# Fitting a nanobody to a loop and helix of RRP41

A surface that mixes charged, polar and greasy groups poses a chemical problem: a binder must cover the hydrocarbon without stranding polar groups that were content in water. One such site lies on RRP41 from Hepatospora eriocheir, where a largely polar loop near the N-terminus meets a helix near the C-terminus. Our binder is a 124-residue nanobody (VHH). The structures are computational models, and every outcome for binding is likewise computed, not measured in an experiment.

The target sequence, possibly a single domain of the protein: MDQNVRLDGRQSNELRNTTIKKINEQVIFSQGLTSVRVFTEKSDKFEVKILDSDDIDRKVFEMKLKLERLFTPLINQTEVAVNLYVIQDNGSLFSSLVNAITICFCYSGIHLNDFVVGITLNQNLDLCLIEEKKEDYLNLVYSVKNDKILYLESVGKIYSEFLVERIETGIKATKVLHNDLVNKILIN

The starting nanobody: QVQLVESGGGLVQAGDSLTLSCAASGRTISDYSMGWFRQHPGKEREFVASIAKGADITYYADSVKGRFTISRDDVKNMVYLQMNSLKPEDTAVYYCAATEGLGLFEREEEYDYWGQGTQVTVSS

This is the structural model for those sequences.
């Protein structure tokens, strides 16, 4: 019997399965049971819209701002809006939205200065929702092309003696996920 | 389903280099994360190196970091372990291992498929 098996049967450093489906002008991206629909439209400025949500919800508004601030310096074309519809949130939502936007831009022909990948972790990689609610975690977004951290957020308390190790593991995990996503983009 | 066969072991002098090969059959290794483990006489098997599925993202035990390099060739269906600056402490049976999971695997229980091993002996 495997030791250190998580509630969903994964090992500590195991990532969830990803799927990418392109339907007309829209992309459905899943990372485990977290599933989102993403598509672009013309706009007078770059913006991120989270559909079917209350704009006065503080968490939704903060998510929109985080995503806009992250992607604004990465895109060459600013007359685009990115529309996000969360089909299911089973954890790692912020990092899954980062990945969904990146994938959508690849299919839409919108040039990114950088291919960026997000992951949510603590001692375990790619957290599901139960894990997020149970323990503190990090959101990490990494630029694989430029080999640098673009975003790092601690939710809760992360002790300093674990922080470096977790960042290093998270960076490696973003590189593994990057290759997985690129391969799936190429075959769709 | 995947079958793994290691080769390239032998007797070498301290300071020498040696390349181990792992030939896979039955399935393409592009679907697998791959690893090398070793077992010293009278001891438990220990992690040496791993390389992620579909990528050249690698992970090394501290004892071999900077001296050993794992690589994969998905077209030839091969995994390699380049061992430089060999020490007598590197004397062991080396095993190639595989798992279908996506991730960074360093524990032997995370790997489902194993080769029979190849002996490396480093004399002083």
């Amino acid at each position: 019997m495997d030791q250190n098996v998580r509630l969903d049967g994964r090992q500590s450093n195991e990532l969830r399965n990803t799927t990418i489906k392109k339907i007309n002008e829209q992309v459905i991206f899943s990372q485990g049971l977290t599933s989102v629909r993403v598509f672009t439209e013309k706009s007078d400025k770059f913006e991120v819209k989270i559909l079917d949500s209350d704009d006065i919800d503080r968490k939704v508004f903060e998510m929109k701002l985080k995503l806009e601030r992250l992607f604004t310096p990465l895109i060459n074309q600013t007359e685009v809006a990115v529309n996000l519809y969360v089909i299911q949130d089973n954890g790692s939502l912020f990092s899954s939205l980062v990945n969904a936007i990146t994938i959508c831009f690849c299919y839409s022909g919108i040039h990114l200065n950088d291919f960026v990948v997000g992951i949510t972790l603590n001692q375990n990689l790619d957290l599901c929702l139960i894990e997020e609610k149970k323990e503190d975690y990090l959101n990490l977004v990494y630029s694989v092309k430029n080999d640098k951290i673009l975003y790092l957020e601690s939710v809760g308390k992360i002790y300093s003696e674990f922080l470096v190790e977790r960042i290093e593991t998270g960076i490696k995990a973003t590189k593994v996920l990057h290759n997985d996503l690129v391969n799936k983009i190429l075959i769709n | 389903q995947v079958q793994l066969v290691e080769s390239g072991g032998g007797l070498v002098q301290a300071g020498d280099s040696l390349t181990l090969s792992c030939a896979a059959s039955g399935r393409t290794i592009s679907d697998y994360s791959m690893g090398w483990f070793r077992q010293h006489p009278g001891k438990e098997r220990e992690f040496v190196a791993s390389i992620a599925k579909g990528a050249d993202i690698t992970y090394y035990a501290d004892s071999v970091k900077g001296r050993f390099t794992i690589s994969r060739d998905d077209v030839k269906n091969m995994v390699y372990l380049q061992m430089n600056s060999l020490k007598p402490e590197d004397t062991a049976v080396y095993y190639c291992a595989a798992t279908e999971g996506l991730g960074l695997f360093e524990r032997e229980e995370e790997y489902d498929y194993w080769g029979q091993g190849t002996q490396v002996t480093v004399s002083s």

Residues are numbered sequentially along each chain, not by an antibody scheme. Mutations are always in the binder. Each round is built on and compared with the reference, the best design up to that point.

## The CDR3 flank facing target Q11 and E14

Round 1 makes G101R in CDR3, where the glycine has no steady contact with the target. The mutation is expected to enhance affinity and becomes part of the reference. R101 lies against target Q11 and E14 and forms a salt bridge with E14. The likely benefit is that a long, positive side chain reaches a carboxylate that glycine leaves unused.

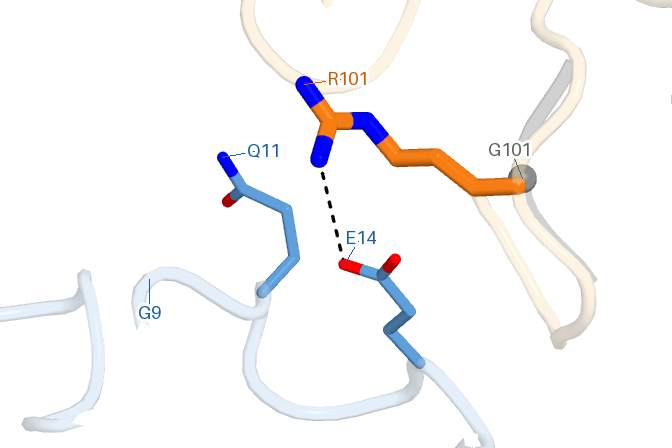
G101R near target G9, Q11 and E14, with the old side chain gray, the new one orange and target residues blue. The close-ups each come from a single predicted structure, whose polar contacts are dashed; a bond that most other predictions lack is treated as absent in the text.

Round 2 tries G54D+R107G+E110K. G54 in CDR2 grazes target N179 and N183, while R107 hydrogen-bonds to target Q11 and E110 rests against it. The set is predicted to be strongly deleterious, and the model finds no reliable binding pose. Changing both partners of Q11 may be costly, but the three effects cannot be separated.

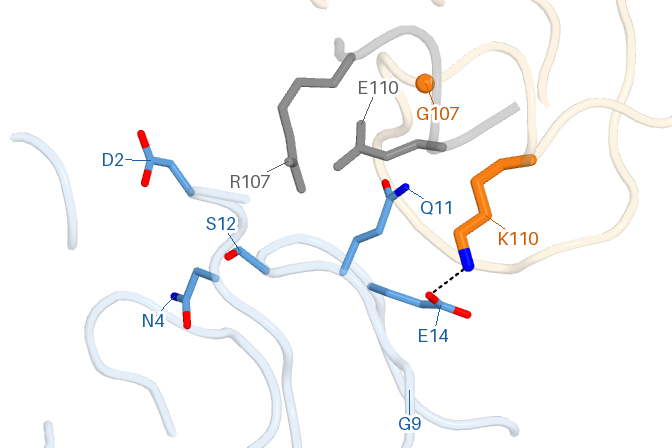
R107G and E110K, with target N4, Q11, S12 and E14 among the residues drawn.

Round 3 combines A52W+R101N+L102H. A52 touches target V176, and R101 holds the salt bridge. L102 makes a backbone-to-backbone hydrogen bond with target L15 and sits against L15, V176 and D180. This variant comes out far behind in the prediction, with no trustworthy placement. Tryptophan may crowd the helix, asparagine cannot form a salt bridge, and histidine brings polarity to a partly greasy patch.

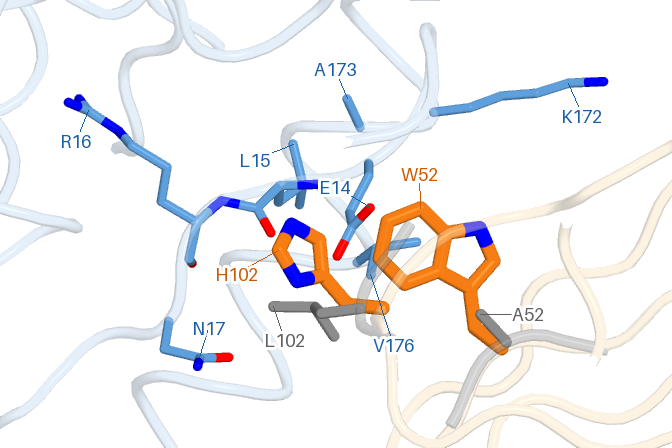
L102H and A52W overlaid on the reference pose, near target L15, R16, K172 and V176.

In round 4, G54Y+R101Y+E110F puts aromatic rings in place of the glycine near target N179, the arginine paired with target E14 and the glutamate on target Q11. A large loss of affinity is expected, and the binder's position becomes uncertain. The rings may be a poor trade for charge beside these polar residues.

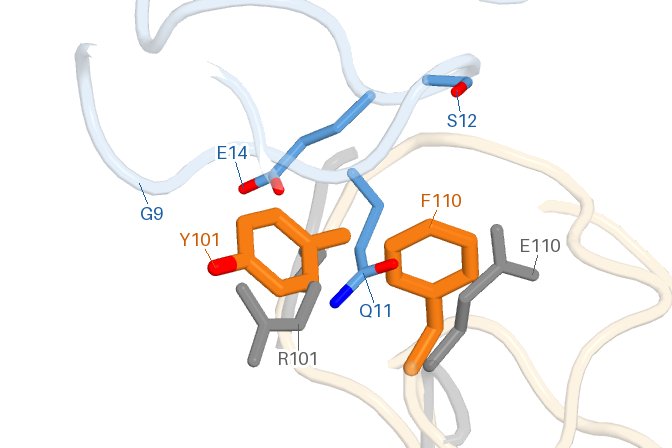
R101Y and E110F overlaid on the reference pose, beside target G9, Q11, S12 and E14.

Round 5 tests R107S alone, replacing the arginine that hydrogen-bonds to target Q11. It is predicted to be deleterious. S107 keeps no steady contact with the target, so serine is probably too short to engage the loop in this reference.

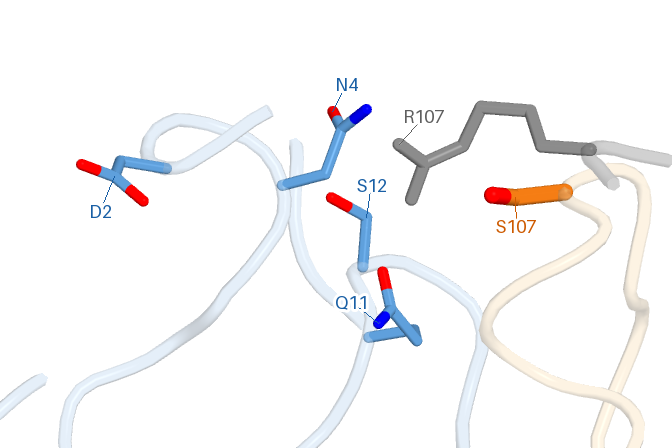
R107S with target D2, N4, Q11 and S12.

## The tip of CDR3 and the edge of CDR2

Round 6 makes R101I+L104N+E106L. R101 pairs with target E14, and E106 only brushes target N13. L104 hydrogen-bonds through its backbone to N13, including a backbone-to-backbone bond, and nestles against target N13, K172 and A173. The prediction puts the variant far behind, without a dependable pose. It gives up both a charge pair and a hydrophobic contact, and either could matter.

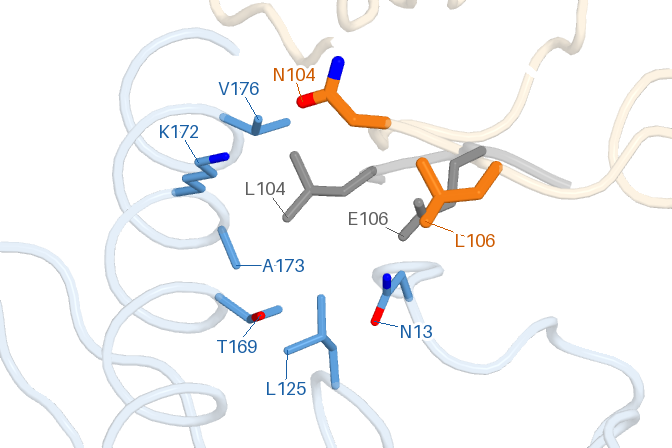
L104N and E106L overlaid on the reference pose, near target N13, L125, K172 and A173.

Round 7 changes only that leucine between the target's loop and helix, with L104Q. Affinity is expected to fall sharply, and no convincing complex emerges. Glutamine has the same backbone groups to offer target N13, so the side chain is the likely cause. An amide is costly to strip of water and press against target A173 and the hydrocarbon stem of K172.

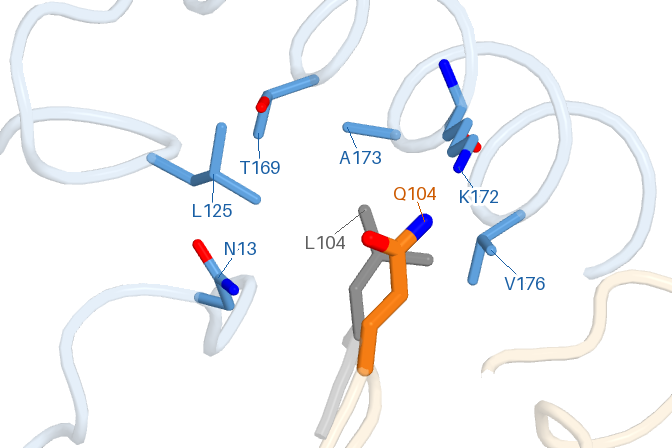
L104Q among target N13, L125, T169, K172, A173 and V176.

Round 8 brings G54F+R101Q+L102F, altering the glycine by target N179, the partner of target E14, and the leucine on target L15, V176 and D180. The combination is predicted to be highly deleterious and cannot be placed with confidence. The lost charge could be responsible, as could crowding by either rigid ring.

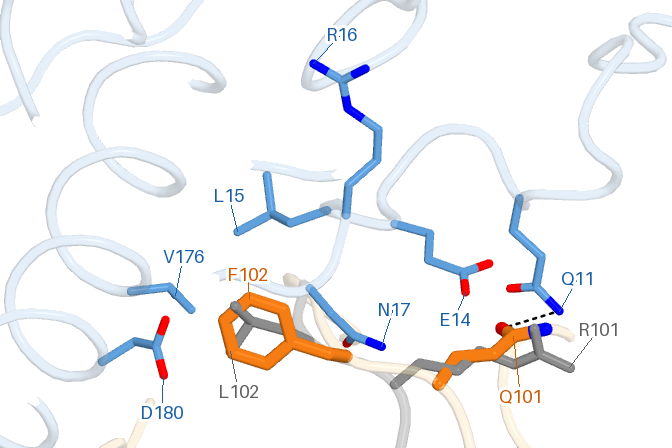
L102F and R101Q, with target Q11, E14, L15, V176 and D180.

Round 9 makes D56N in CDR2, where the aspartate has no lasting contact with the target. The change is predicted to be neutral and is not kept. N56 also stays clear of the target, which probably explains why removing the charge matters so little.

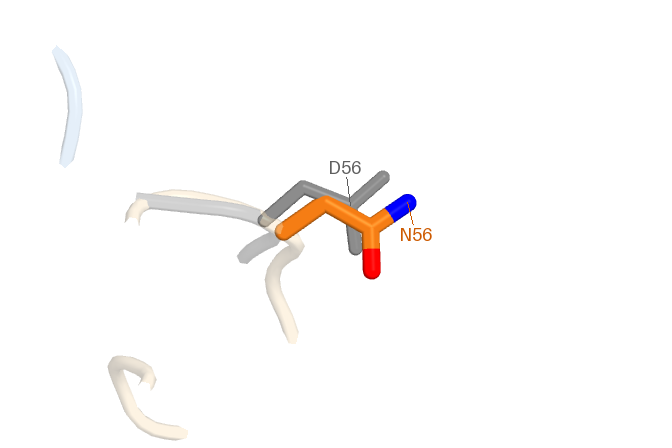
D56N, with no target residue close enough to be drawn.

Round 10 tests L104N by itself, again replacing the leucine against target N13, K172 and A173. It is expected to reduce affinity greatly, and the pose is unreliable. This mutation alone could therefore account for round 6. Amides of two different lengths give the same result, suggesting that the spot needs a nonpolar side chain.

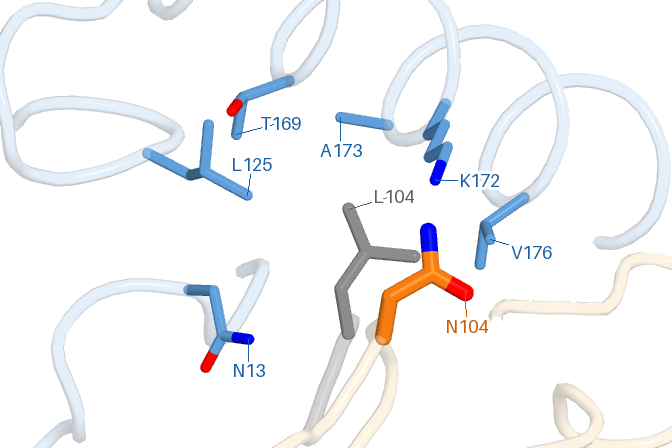
L104N among target N13, L125, T169, K172, A173 and V176.

Round 11 tries R101K+G103L+L104M. Between the salt-bridging R101 and the nestled L104, G103 lightly touches target N13, E14, L15 and V176. The variant comes out well behind in the prediction, a large loss with no settled pose. Lysine keeps the charge and methionine stays nonpolar, so suspicion falls on the added bulk at 103, though nothing isolates it.

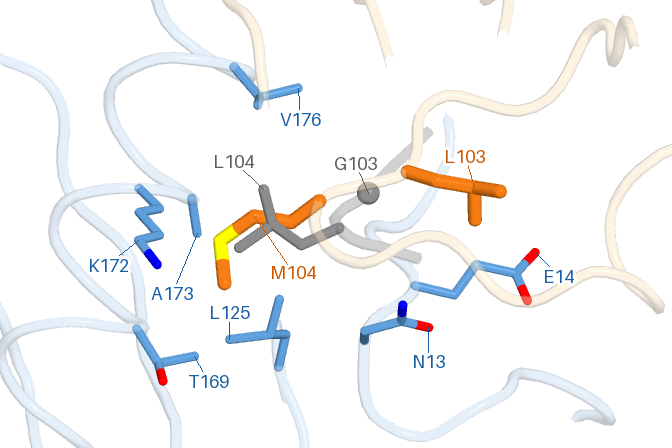
L104M and G103L near target N13, E14, K172, A173 and V176.

Round 12 makes G54L+A55P+G103Y. Both glycines only skim the target, and A55 rests on target N179. The set is expected to reduce affinity.

Several contacts nevertheless appear. The L54 backbone hydrogen-bonds to target N179 and N183, P55 touches target N179 and V182, and Y103 lies on target N13 and E14, hydrogen-bonding to E14. Binder K53 and I57 also engage N179, and L104 reaches target L125. However, R101 loses its packing and salt bridge with E14, and L104 loses its backbone-to-backbone bond with N13. Tyrosine may be displacing interactions worth more than those gained.

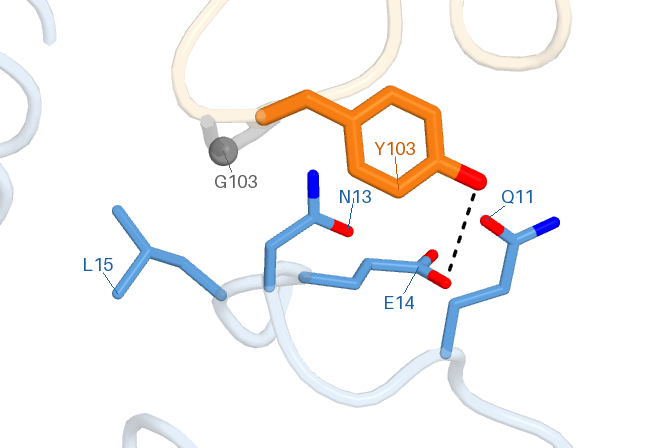
G103Y with target Q11, N13, E14 and L15.

## CDR2 along the target helix, with changes in CDR3

Round 13 combines Y59E+E106K+E110L. Y59 leans on target K172, E106 brushes target N13, and E110 rests on target Q11. In the prediction, this variant comes out behind. E59 forms a salt bridge with K172 and L110 still touches Q11, but K106 has no steady partner and binder R107 loses its hydrogen bond to Q11. The new charge pair does not ensure a net gain, perhaps because the CDR3 flank is disturbed.

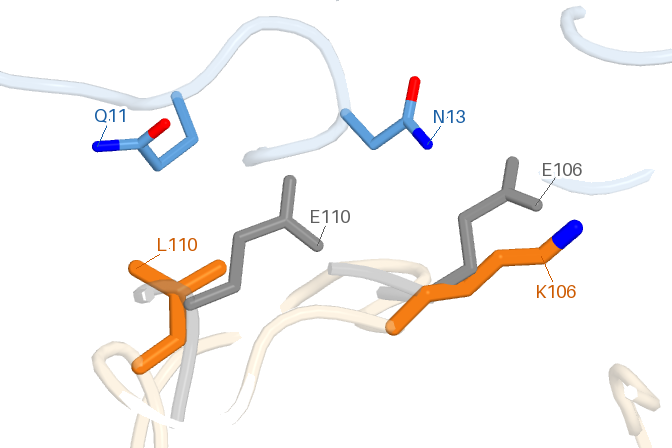
E110L and E106K beside target Q11 and N13.

Round 14 makes A55V, at the alanine resting on target N179. It is predicted to be beneficial and joins G101R in the reference. V55 keeps the N179 contact, and binder I57 picks up packing on target K172, a contact also seen in the starting model. Valine's extra methyl groups plausibly cover the helix a little more fully.

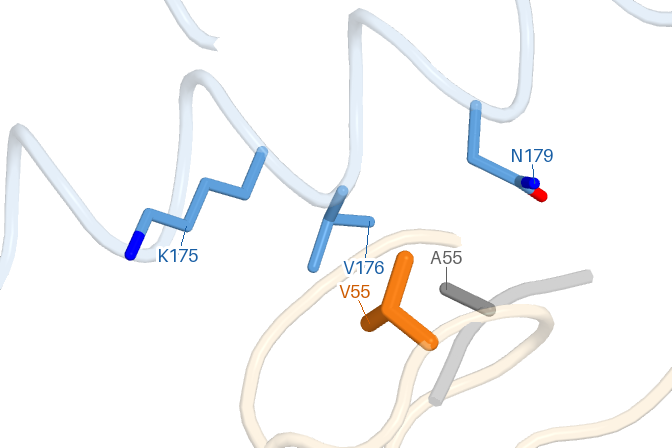
A55V with target K175, V176 and N179.

Round 15 tries I57V+Y59N+L102M. I57 lies on target K172 and K175, and Y59 on K172. L102 bonds to the target L15 backbone and sits against L15, V176 and D180. Together the mutations are expected to enhance affinity, and all three are carried forward.

V57 touches target V176 as well as both lysines, while N59 and the backbone of binder T58 hydrogen-bond to K172. M102 retains the leucine's contacts, and L104 now reaches target L125. Smaller CDR2 side chains and a flexible methionine may let the binder settle more snugly, but no single mutation can be credited.

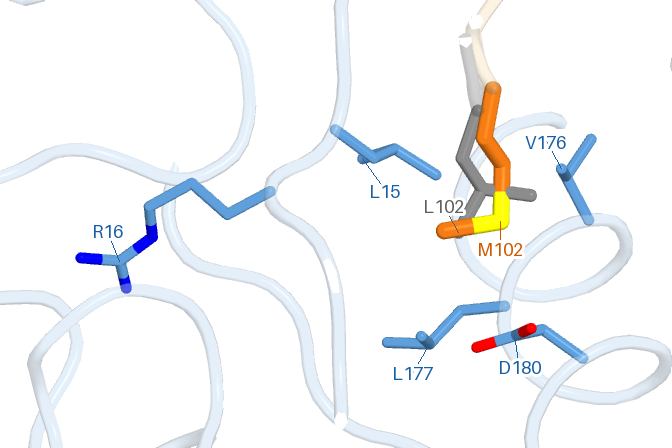
L102M with target L15, R16, V176, L177 and D180.

## CDR3 beside the target's N-terminus

Round 16 makes R107H. In the current reference, R107 only grazes target Q3, N4 and Q11. The prediction is essentially unchanged, so arginine stays. H107 has no steady target contact, and there is probably little to lose now that the Q11 hydrogen bond present before round 5 is absent.

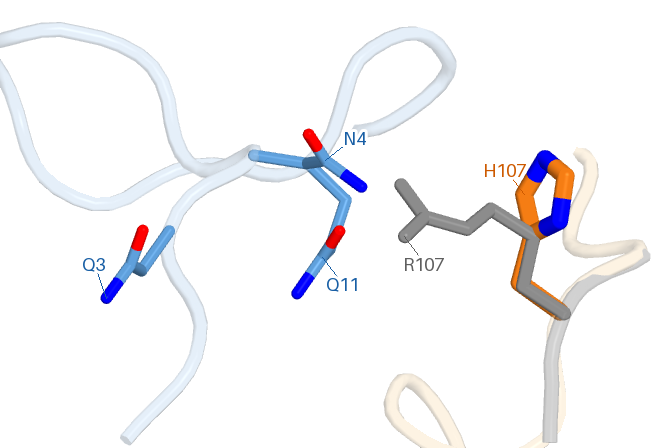
R107H with target Q3, N4 and Q11.

Round 17 replaces the same loosely engaged arginine, with R107V. The mutation is predicted to be strongly deleterious. V107 touches target Q3, while binder L104 loses its contact with target L125. Since histidine is tolerated without steady contacts, valine's branching close to the backbone may distort CDR3. The contacts alone do not explain so large a loss.

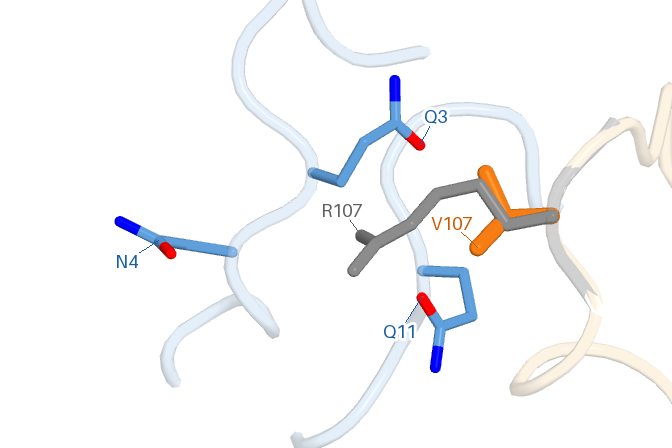
R107V with target Q3, N4 and Q11.

## The whole interface

The best design is the reference from round 15, carrying A55V+I57V+Y59N+G101R+L102M. It comes out far ahead of the starting nanobody in the prediction, and its interface is modelled with confidence.

Its sequence: QVQLVESGGGLVQAGDSLTLSCAASGRTISDYSMGWFRQHPGKEREFVASIAKGVDVTNYADSVKGRFTISRDDVKNMVYLQMNSLKPEDTAVYYCAATERMGLFEREEEYDYWGQGTQVTVSS

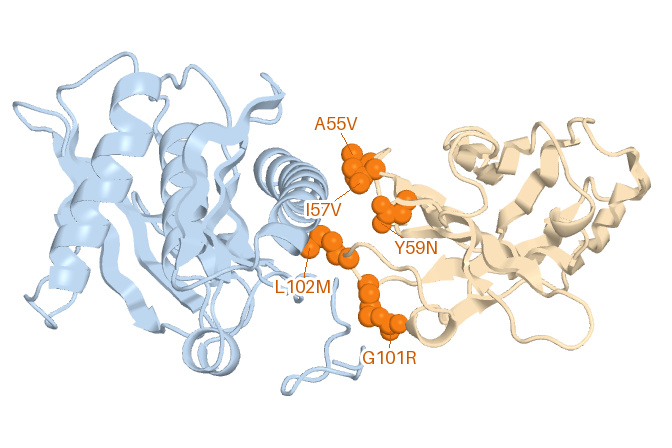
The whole final complex, with the target pale blue, the binder pale orange and side chains that differ from the start as orange spheres.

## What this target wants from a binder

The predictions favor a CDR3 whose backbone bonds to target L15 and N13 through positions 102 and 104. Leucine at 104 fits against target L125, T169, K172 and A173, and methionine or leucine at 102 covers target L15, V176 and D180. Arginine at 101 pairs with target E14, while the unchanged F105 rests on E14 and E110 on target Q11.

Along the helix, the predictions favor compact side chains. Valine at 55 covers target V176 and N179. Valine at 57 and asparagine at 59, tested only together with M102, supply packing and a hydrogen bond around target K172.

The clearest things to avoid are amides at 104 and serine or valine at 107, where arginine or histidine fares better. Replacing R101 or enlarging G54 or G103 also looks unfavorable, though that evidence comes only from combined mutations. New contacts appear to help most when they leave the existing backbone bonds and the E14 salt bridge intact.